Mutating a minibinder against TsaE

The target was the tRNA threonylcarbamoyladenosine biosynthesis protein TsaE from Bacillota: MKIRANNLKDTEEIGRIIAKCLEKGTVICLDGDLGVGKTALTQFIAKEFGVEEYIVSPTFTIIKEYEGKLPFYHMDVYRIDSEDAMYDLGYDEYIYSEGVTIIEWSHLIKGILPEERVNIEIKRIDDDKREINFEGKGPVYEKIMGELINYENTVN

The starting design was a 63-residue minibinder: MKEKIIKFLRKQLKRFLKELEGWADENGADKVSDEAIIDFVEYSFSKIKENFQVFLLLERKKQ

Co-folded model of the target and the binder:
């Protein structure tokens, strides 16, 4: 499913919709070019999910833990050396936990991503406009798609 | 609003410097290439810019 975000406020609303669908063990995978809006979407999801502090890039630690309605984990794998290096960081403990995990640059570790996940790709259309593409598998993905269909019908 | 902006950016920059120092400590400061440092700086400031845009949006809602 492809959705147009015309500005940052649209991205915020999409983030709020996603956050309301999150369940124990959810994995959200974010991909797109640097500066396209991956971290902004993460911030909006986190805020609606009850994370009170601003999300910061875990550039060297790669994984950062927060507390929302459930444990909330933010991974930024931009600097990861290999898929195997993720396991040295305790990757399995996060992915198969009762928390919610958001992964930026997830294509870099595609071979170790769980089968049930939500894939979000953000493409720049112009300075302010983005195309947000949703793919995935599992009950959280289907719940998100249902809510996003309602959102599209409301704004269009 | 000016004071909130300065405080926010100061916090972001403090975290950026702490991350850079940690990276230099783990990899040996003398062994980090100029290209790797430039890439880290560019990446970090792109993240700070994104965080700042979100900060501005949220703070304006409180007015």

The site consisted largely of target loops. The binder's first helix lay along target Tyr54, Val56 and Phe60. Its second ran past target Asp76, Glu104 and the loop from Leu34 to Gly37, then reached a helical patch around target Leu8 and Phe44. All structures and effects described here came from computation, not experiment. Each mutant was compared with the current lead, initially the starting design.

The model said that Arg15Leu + Glu19Phe + Trp23Gly weakened the interface. Binder Arg15 had rested on target Val56, Glu19 had hydrogen-bonded to the backbone of target Phe60, and Trp23 had covered target Phe60 and Arg79. The mutant could not be placed reliably, and no single mutation could be blamed.

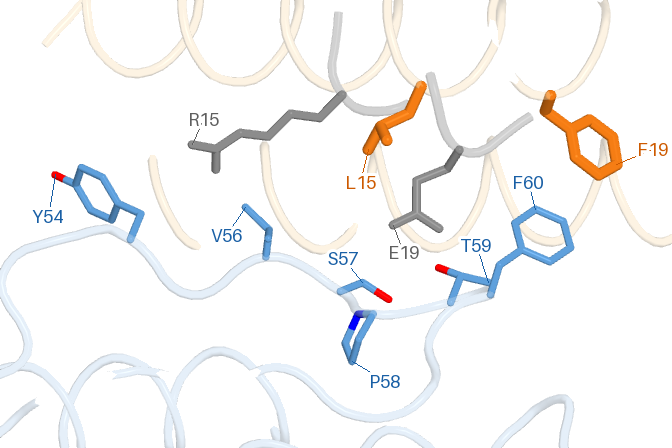
Glu19Phe and Arg15Leu overlaid on the earlier pose near target Val56 and Phe60, with old side chains gray, new ones orange and target residues blue. Throughout, dashed lines are the polar contacts of just the one model drawn; a bond that most other predictions lack is treated as absent in the text.

The Glu19Ser + Trp23Phe + Lys61His variant was predicted to bind worse. It shortened two side chains that met target Phe60 and replaced the lysine paired with target Glu12. Reduced reach may have mattered, but the modelled complex was too uncertain to show new contacts.

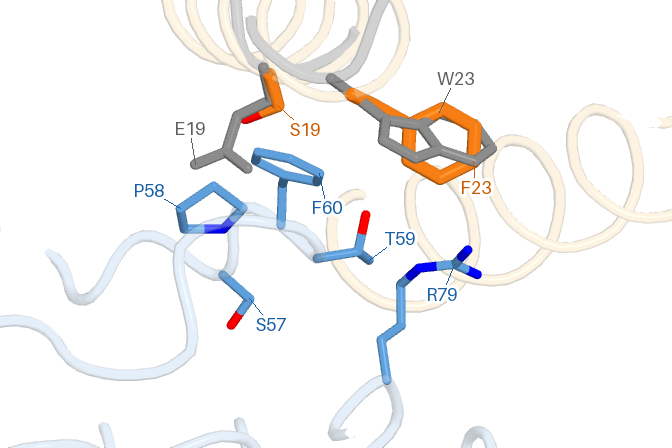
Glu19Ser and Trp23Phe beside target Thr59, Phe60 and Arg79.

All told, Glu50Trp was expected to bind more weakly. The glutamate had nestled against target Gly35 and Gly37, hydrogen-bonding to the latter's backbone. No dependable pose emerged for the mutant. Glycine-rich loops often cradle anions with their backbone NH groups, so a bulky, neutral indole was probably a poor match.

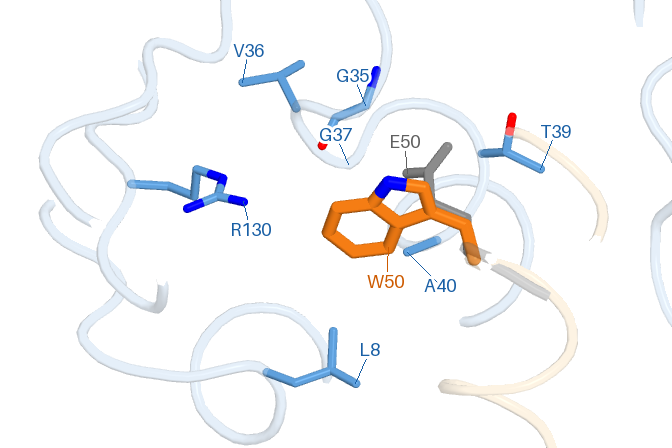
Glu50Trp at the target loop containing Gly35, Val36 and Gly37.

Predicted binding after Phe55Trp remained comparable. Both rings leaned on target Tyr54, suggesting that the larger one added little. Elsewhere, binder Glu19 gained a hydrogen bond to target Thr59, while binder Glu50 lost its bond to target Gly37.

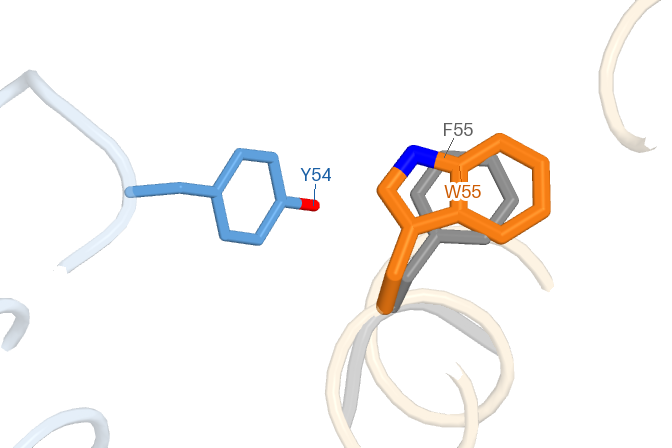
Phe55Trp next to target Tyr54.

With Glu19Asp, the modelled complex formed about as readily. The shorter acid still touched target Phe60 but no longer bonded to its backbone. New contacts, including binder Glu26 against the same phenylalanine, may have compensated.

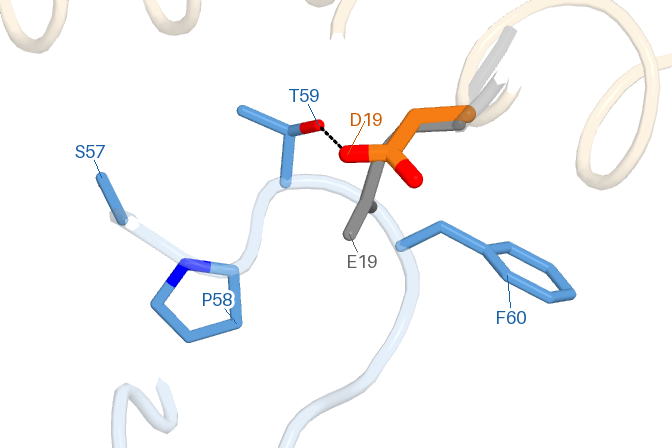
Glu19Asp alongside target Ser57 through Phe60.

According to the model, Arg15Asp left the interface about as strong. Aspartate met target Val56 as arginine had, and binder Glu19 picked up a hydrogen bond to the backbone of target Thr61. A positive charge at binder position 15 seemed dispensable in this design.

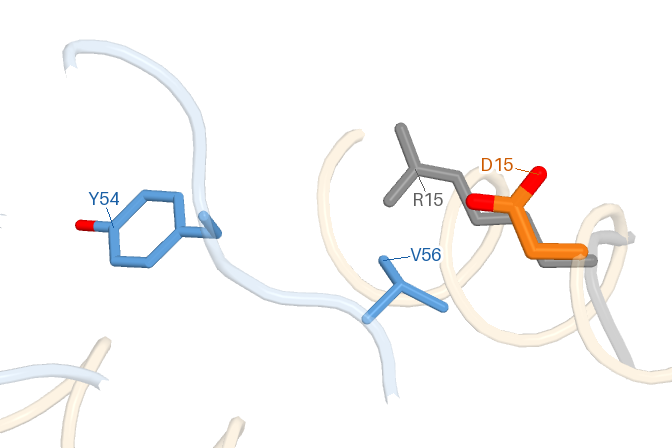
Arg15Asp with target Tyr54 and Val56.

The Ala24Leu variant was predicted to bind far better. Neither residue made a lasting contact with the target, so direct contacts did not explain the gain. Leucine may have improved packing within the binder and adjusted how its helices sat. Binder Arg15 now reached target Lys64 and binder Glu19 engaged target Thr61, although hydrogen bonds to target Tyr78 and Gly37 disappeared. This mutant became the current lead.

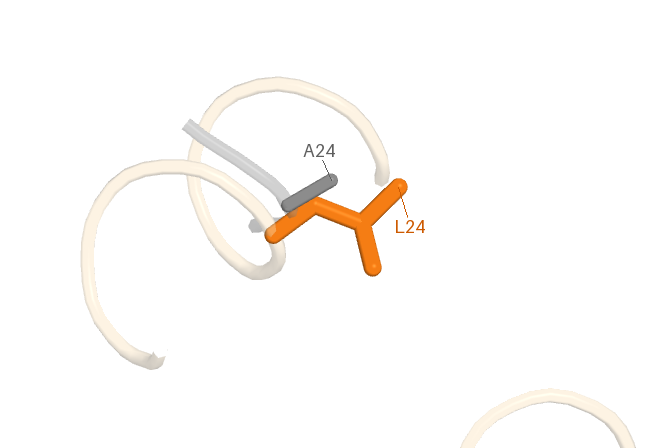
Ala24Leu, with no target residue near enough to be drawn.

Taken together, Gln12Ile + Ser44Glu + Leu57Pro made computed binding far weaker. Binder Gln12 had bonded to the backbone of target Ile55, Ser44 had grazed target Thr59, and Leu57 had sat among target Leu8, Lys9, Glu12 and Phe44. Proline could have cost that packing and distorted the helix, but the mutant's placement was unreliable and the mutations were not tried separately.

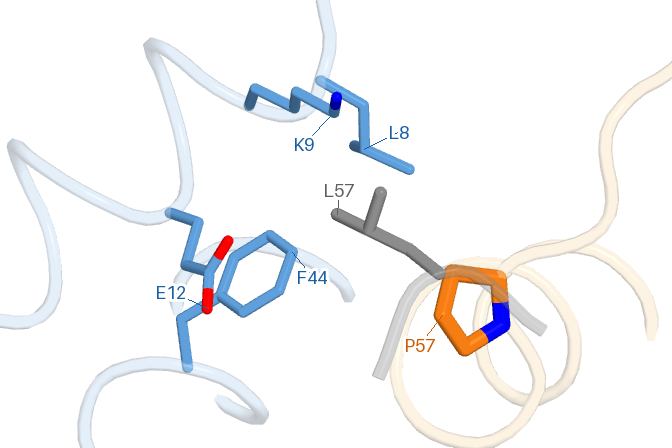
Leu57Pro overlaid on the earlier pose among target Leu8, Lys9, Glu12 and Phe44.

Modelled binding deteriorated after Arg15Pro. Arginine had touched target Val56 and Lys64 and hydrogen-bonded to target Thr61, whereas proline kept only the Val56 contact. Those losses, perhaps along with the strain of a proline in a helix, apparently outweighed removing a positive charge from beside target Lys64.

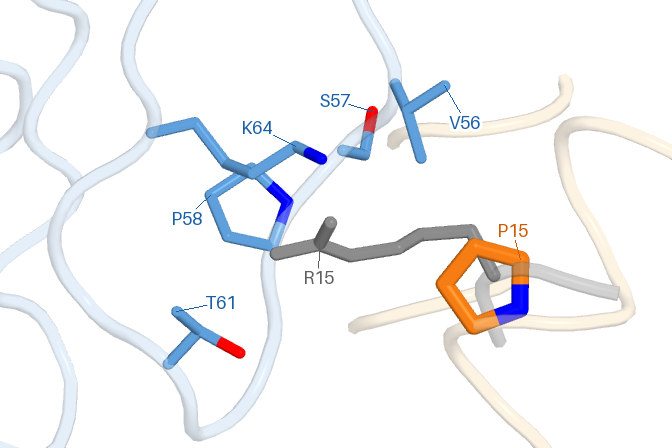
Arg15Pro near target Val56, Thr61 and Lys64.

Upon Lys61Glu, the complex was predicted to form about as readily. Lysine had made a salt bridge with target Glu12 while sitting near the like charge of target Arg16. Glutamate reversed the arrangement, pairing with target Lys9 and Arg16 but lying close to Glu12. This mixed patch seemed to offer either charge both attraction and repulsion.

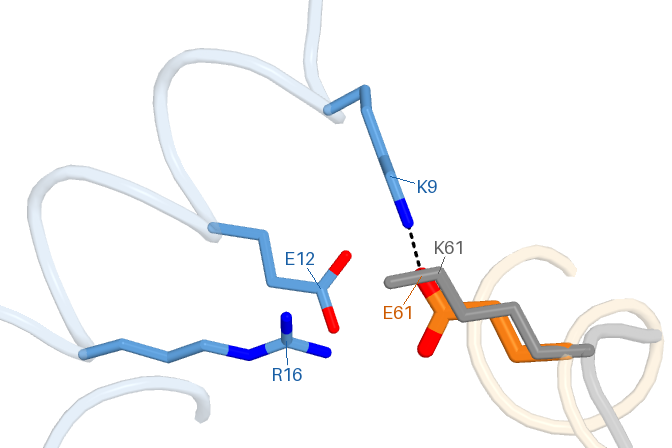
Lys61Glu facing target Lys9, Glu12 and Arg16.

The model indicated that Leu58Val preserved the strength of the interface. Leucine had spanned target Phe44, Lys47 and Tyr54, while the smaller valine reached only target Lys47. A new salt bridge between binder Lys11 and target Glu53 may have offset the lost packing.

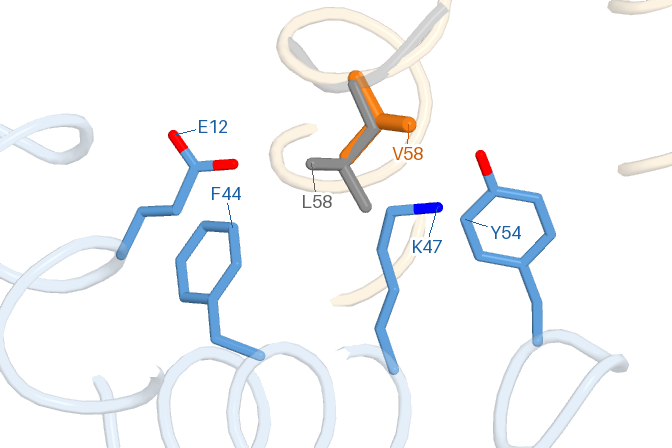
Leu58Val beside target Phe44, Lys47 and Tyr54.

The Glu26Ala + Asn51Thr + Lys61Glu variant bound better in the model. Binder Ala26 still touched target Phe60. Binder Thr51 kept the hydrogen bond to target Gln43 and traded one to the backbone of target Ile55 for packing against target Tyr54, which may suit threonine's methyl group. Binder Glu61 paired with target Lys9. Lys61Glu alone had changed little, but that did not settle which mutation or combination helped. All three joined Ala24Leu in the current lead.

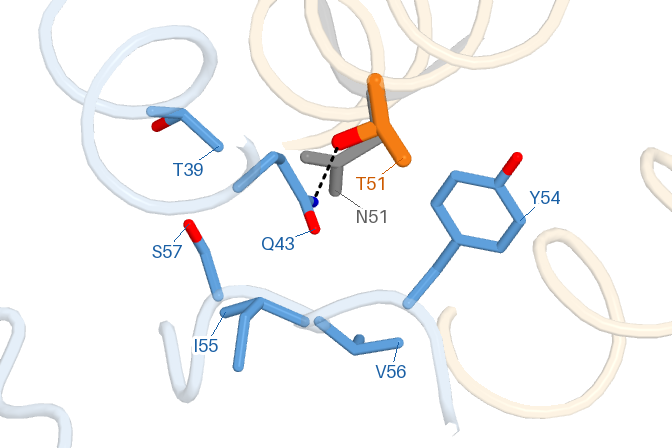
Asn51Thr among target Gln43, Tyr54 and Ile55.

All told, Arg15Pro on this background was expected to bind more strongly. Proline again touched only target Val56, but the arginine it replaced had been engaged differently, with target Glu53 and the backbone of Tyr54 instead of Thr61 and Lys64. Binder Glu19 also gained a hydrogen bond to the backbone of target Thr59. Arginine may have been cheaper to lose here, or proline may have positioned Glu19 better. A mutation that had hurt the earlier design thus entered the current lead.

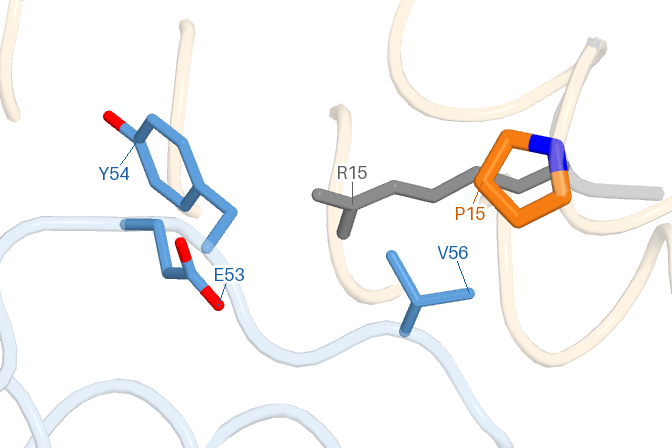
Arg15Pro near target Glu53, Tyr54 and Val56.

After Phe40Gln, predicted binding deteriorated. Glutamine stayed against target Phe60 and Arg79 and even added a hydrogen bond to the arginine, but an amide probably covered these flat side chains less well than an aromatic ring. Binder Glu19 also lost its hold on target Thr61, pairing instead with target Lys64.

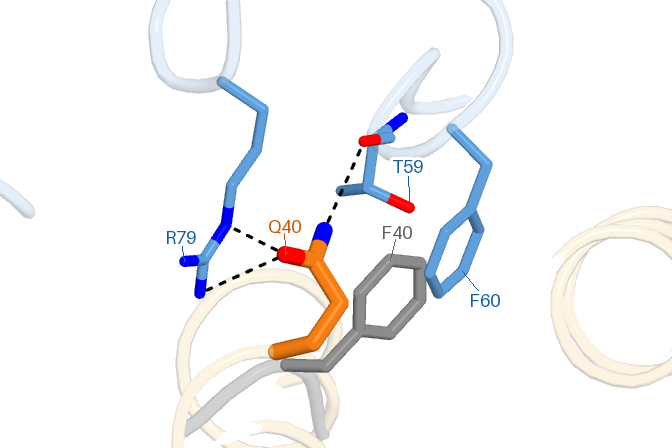
Phe40Gln with target Thr59, Phe60 and Arg79.

With Phe8Ile, the computed complex formed about as readily. Isoleucine took over the contact with target Tyr54, which suggested that a hydrophobic side chain could serve there without a ring. Binder Gln12 also gained a hydrogen bond to the backbone of target Ile55. The current lead kept its phenylalanine.

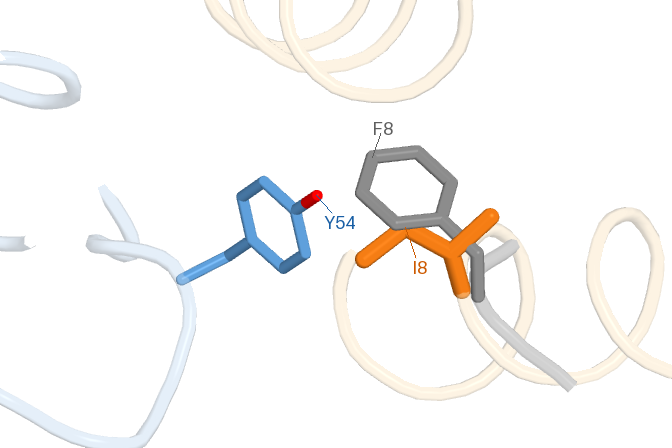
Phe8Ile next to target Tyr54.

The model said that Lys47Met weakened the interface. The binder's lysine had formed salt bridges with target Asp76 and Glu104 and a hydrogen bond with target Thr39. Methionine, similar in reach but uncharged, retained only the packing against target Ser57. The positive tip appeared to be worth having despite the nearby target Lys38.

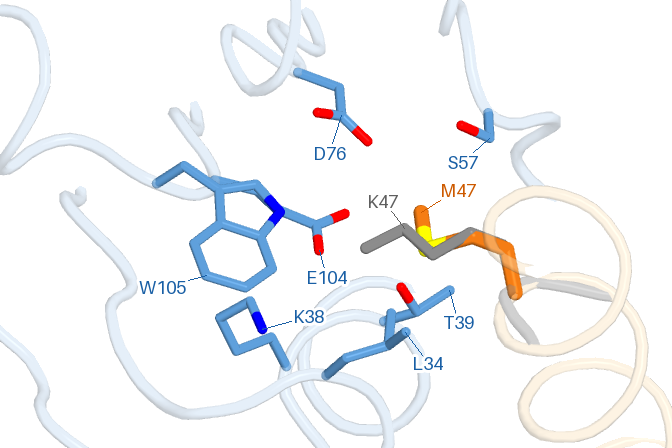
Binder Lys47Met among target Lys38, Thr39, Ser57, Asp76 and Glu104.

The Glu19Thr variant was predicted to bind far worse. In the current lead, the glutamate hydrogen-bonded to the backbone of target Thr59, Phe60 and Thr61, and to the Thr61 side chain. Threonine touched target Thr59 and Phe60 but made none of those bonds, probably for lack of both charge and reach. Aspartate, tolerated earlier, had kept the charge and was tried in a design without this fuller network.

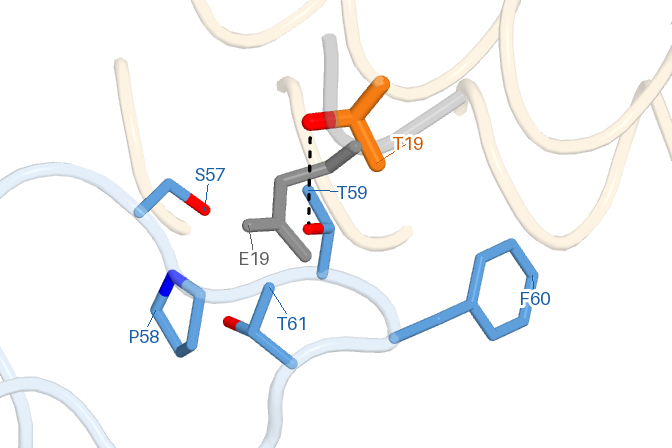
Glu19Thr along target Ser57 through Thr61.

Overall, Arg10Asn + Trp23Phe + Ser44Asp gave weaker modelled binding. Binder position 10 had no persistent target contact either way, and binder Phe23 still met target Phe60. Binder Asp44 gained a hydrogen bond to target Thr59 and a salt bridge with target Arg79. However, binder Glu19 and Glu50 lost bonds to the backbone of target Thr59 and Gly35, respectively. The new contacts may have come at the expense of better ones, though no single mutation could be held responsible.

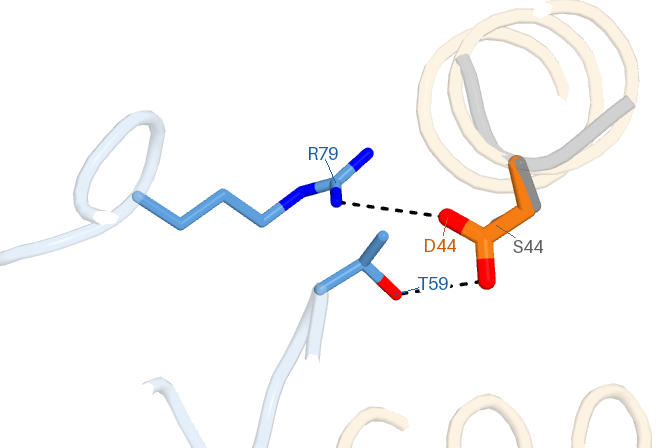
Ser44Asp beside target Thr59 and Arg79.

Computed binding after Asp39Gly remained comparable. The aspartate's salt bridge with target Arg79 dwindled to a glancing contact, while binder Phe40 gained packing against target Thr59. The bridge apparently contributed little on balance, and the mutation was not carried forward.

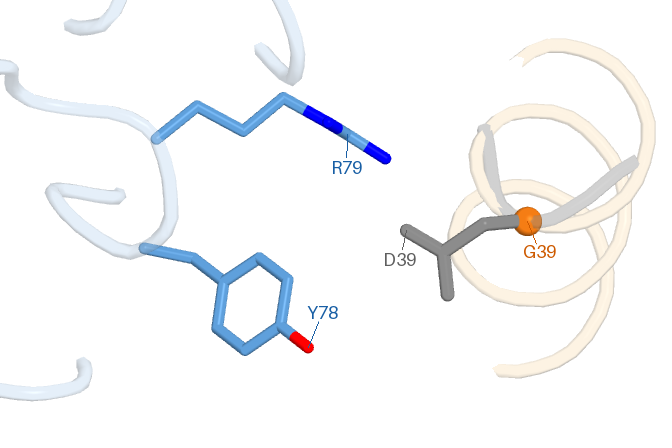
Asp39Gly near target Tyr78 and Arg79.

The best design overall carried Arg15Pro + Ala24Leu + Glu26Ala + Asn51Thr + Lys61Glu. Its interface was modelled with confidence, and it was predicted to bind far better than the start.

Its sequence was: MKEKIIKFLRKQLKPFLKELEGWLDANGADKVSDEAIIDFVEYSFSKIKETFQVFLLLEREKQ

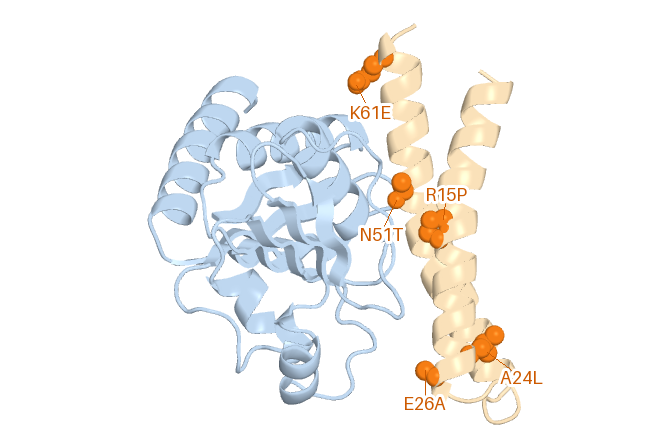
The whole final complex, with the target pale blue, the binder pale orange and side chains that differ from the start as orange spheres.

The predictions favored a binder with well-placed charges: Glu19 against the backbone of target Thr59 to Thr61, Glu50 in the target's glycine-rich loop, and Lys47 reaching target Asp76 and Glu104. Around target Phe60 they favored aromatic cover from binder Phe40 and possibly Trp23, which was only changed alongside other residues. Binder Tyr43, bonded to target Asp76 and Trp105, and the hydrophobic Val54 and Leu57, against target Phe44, also formed part of the interface, though none was tested alone.

Away from direct contact, the predictions strongly favored leucine over alanine at binder position 24. They favored Ala26, Thr51 and Glu61 as a set, and Pro15 only once that set was present. Binder positions 8, 55 and 58 accepted another hydrophobic residue, position 61 took either charge, and position 39 managed without its salt bridge. The changes to avoid were neutral replacements for binder Glu19, Lys47 or Glu50, a polar amide at position 40 and, less certainly, proline at position 57.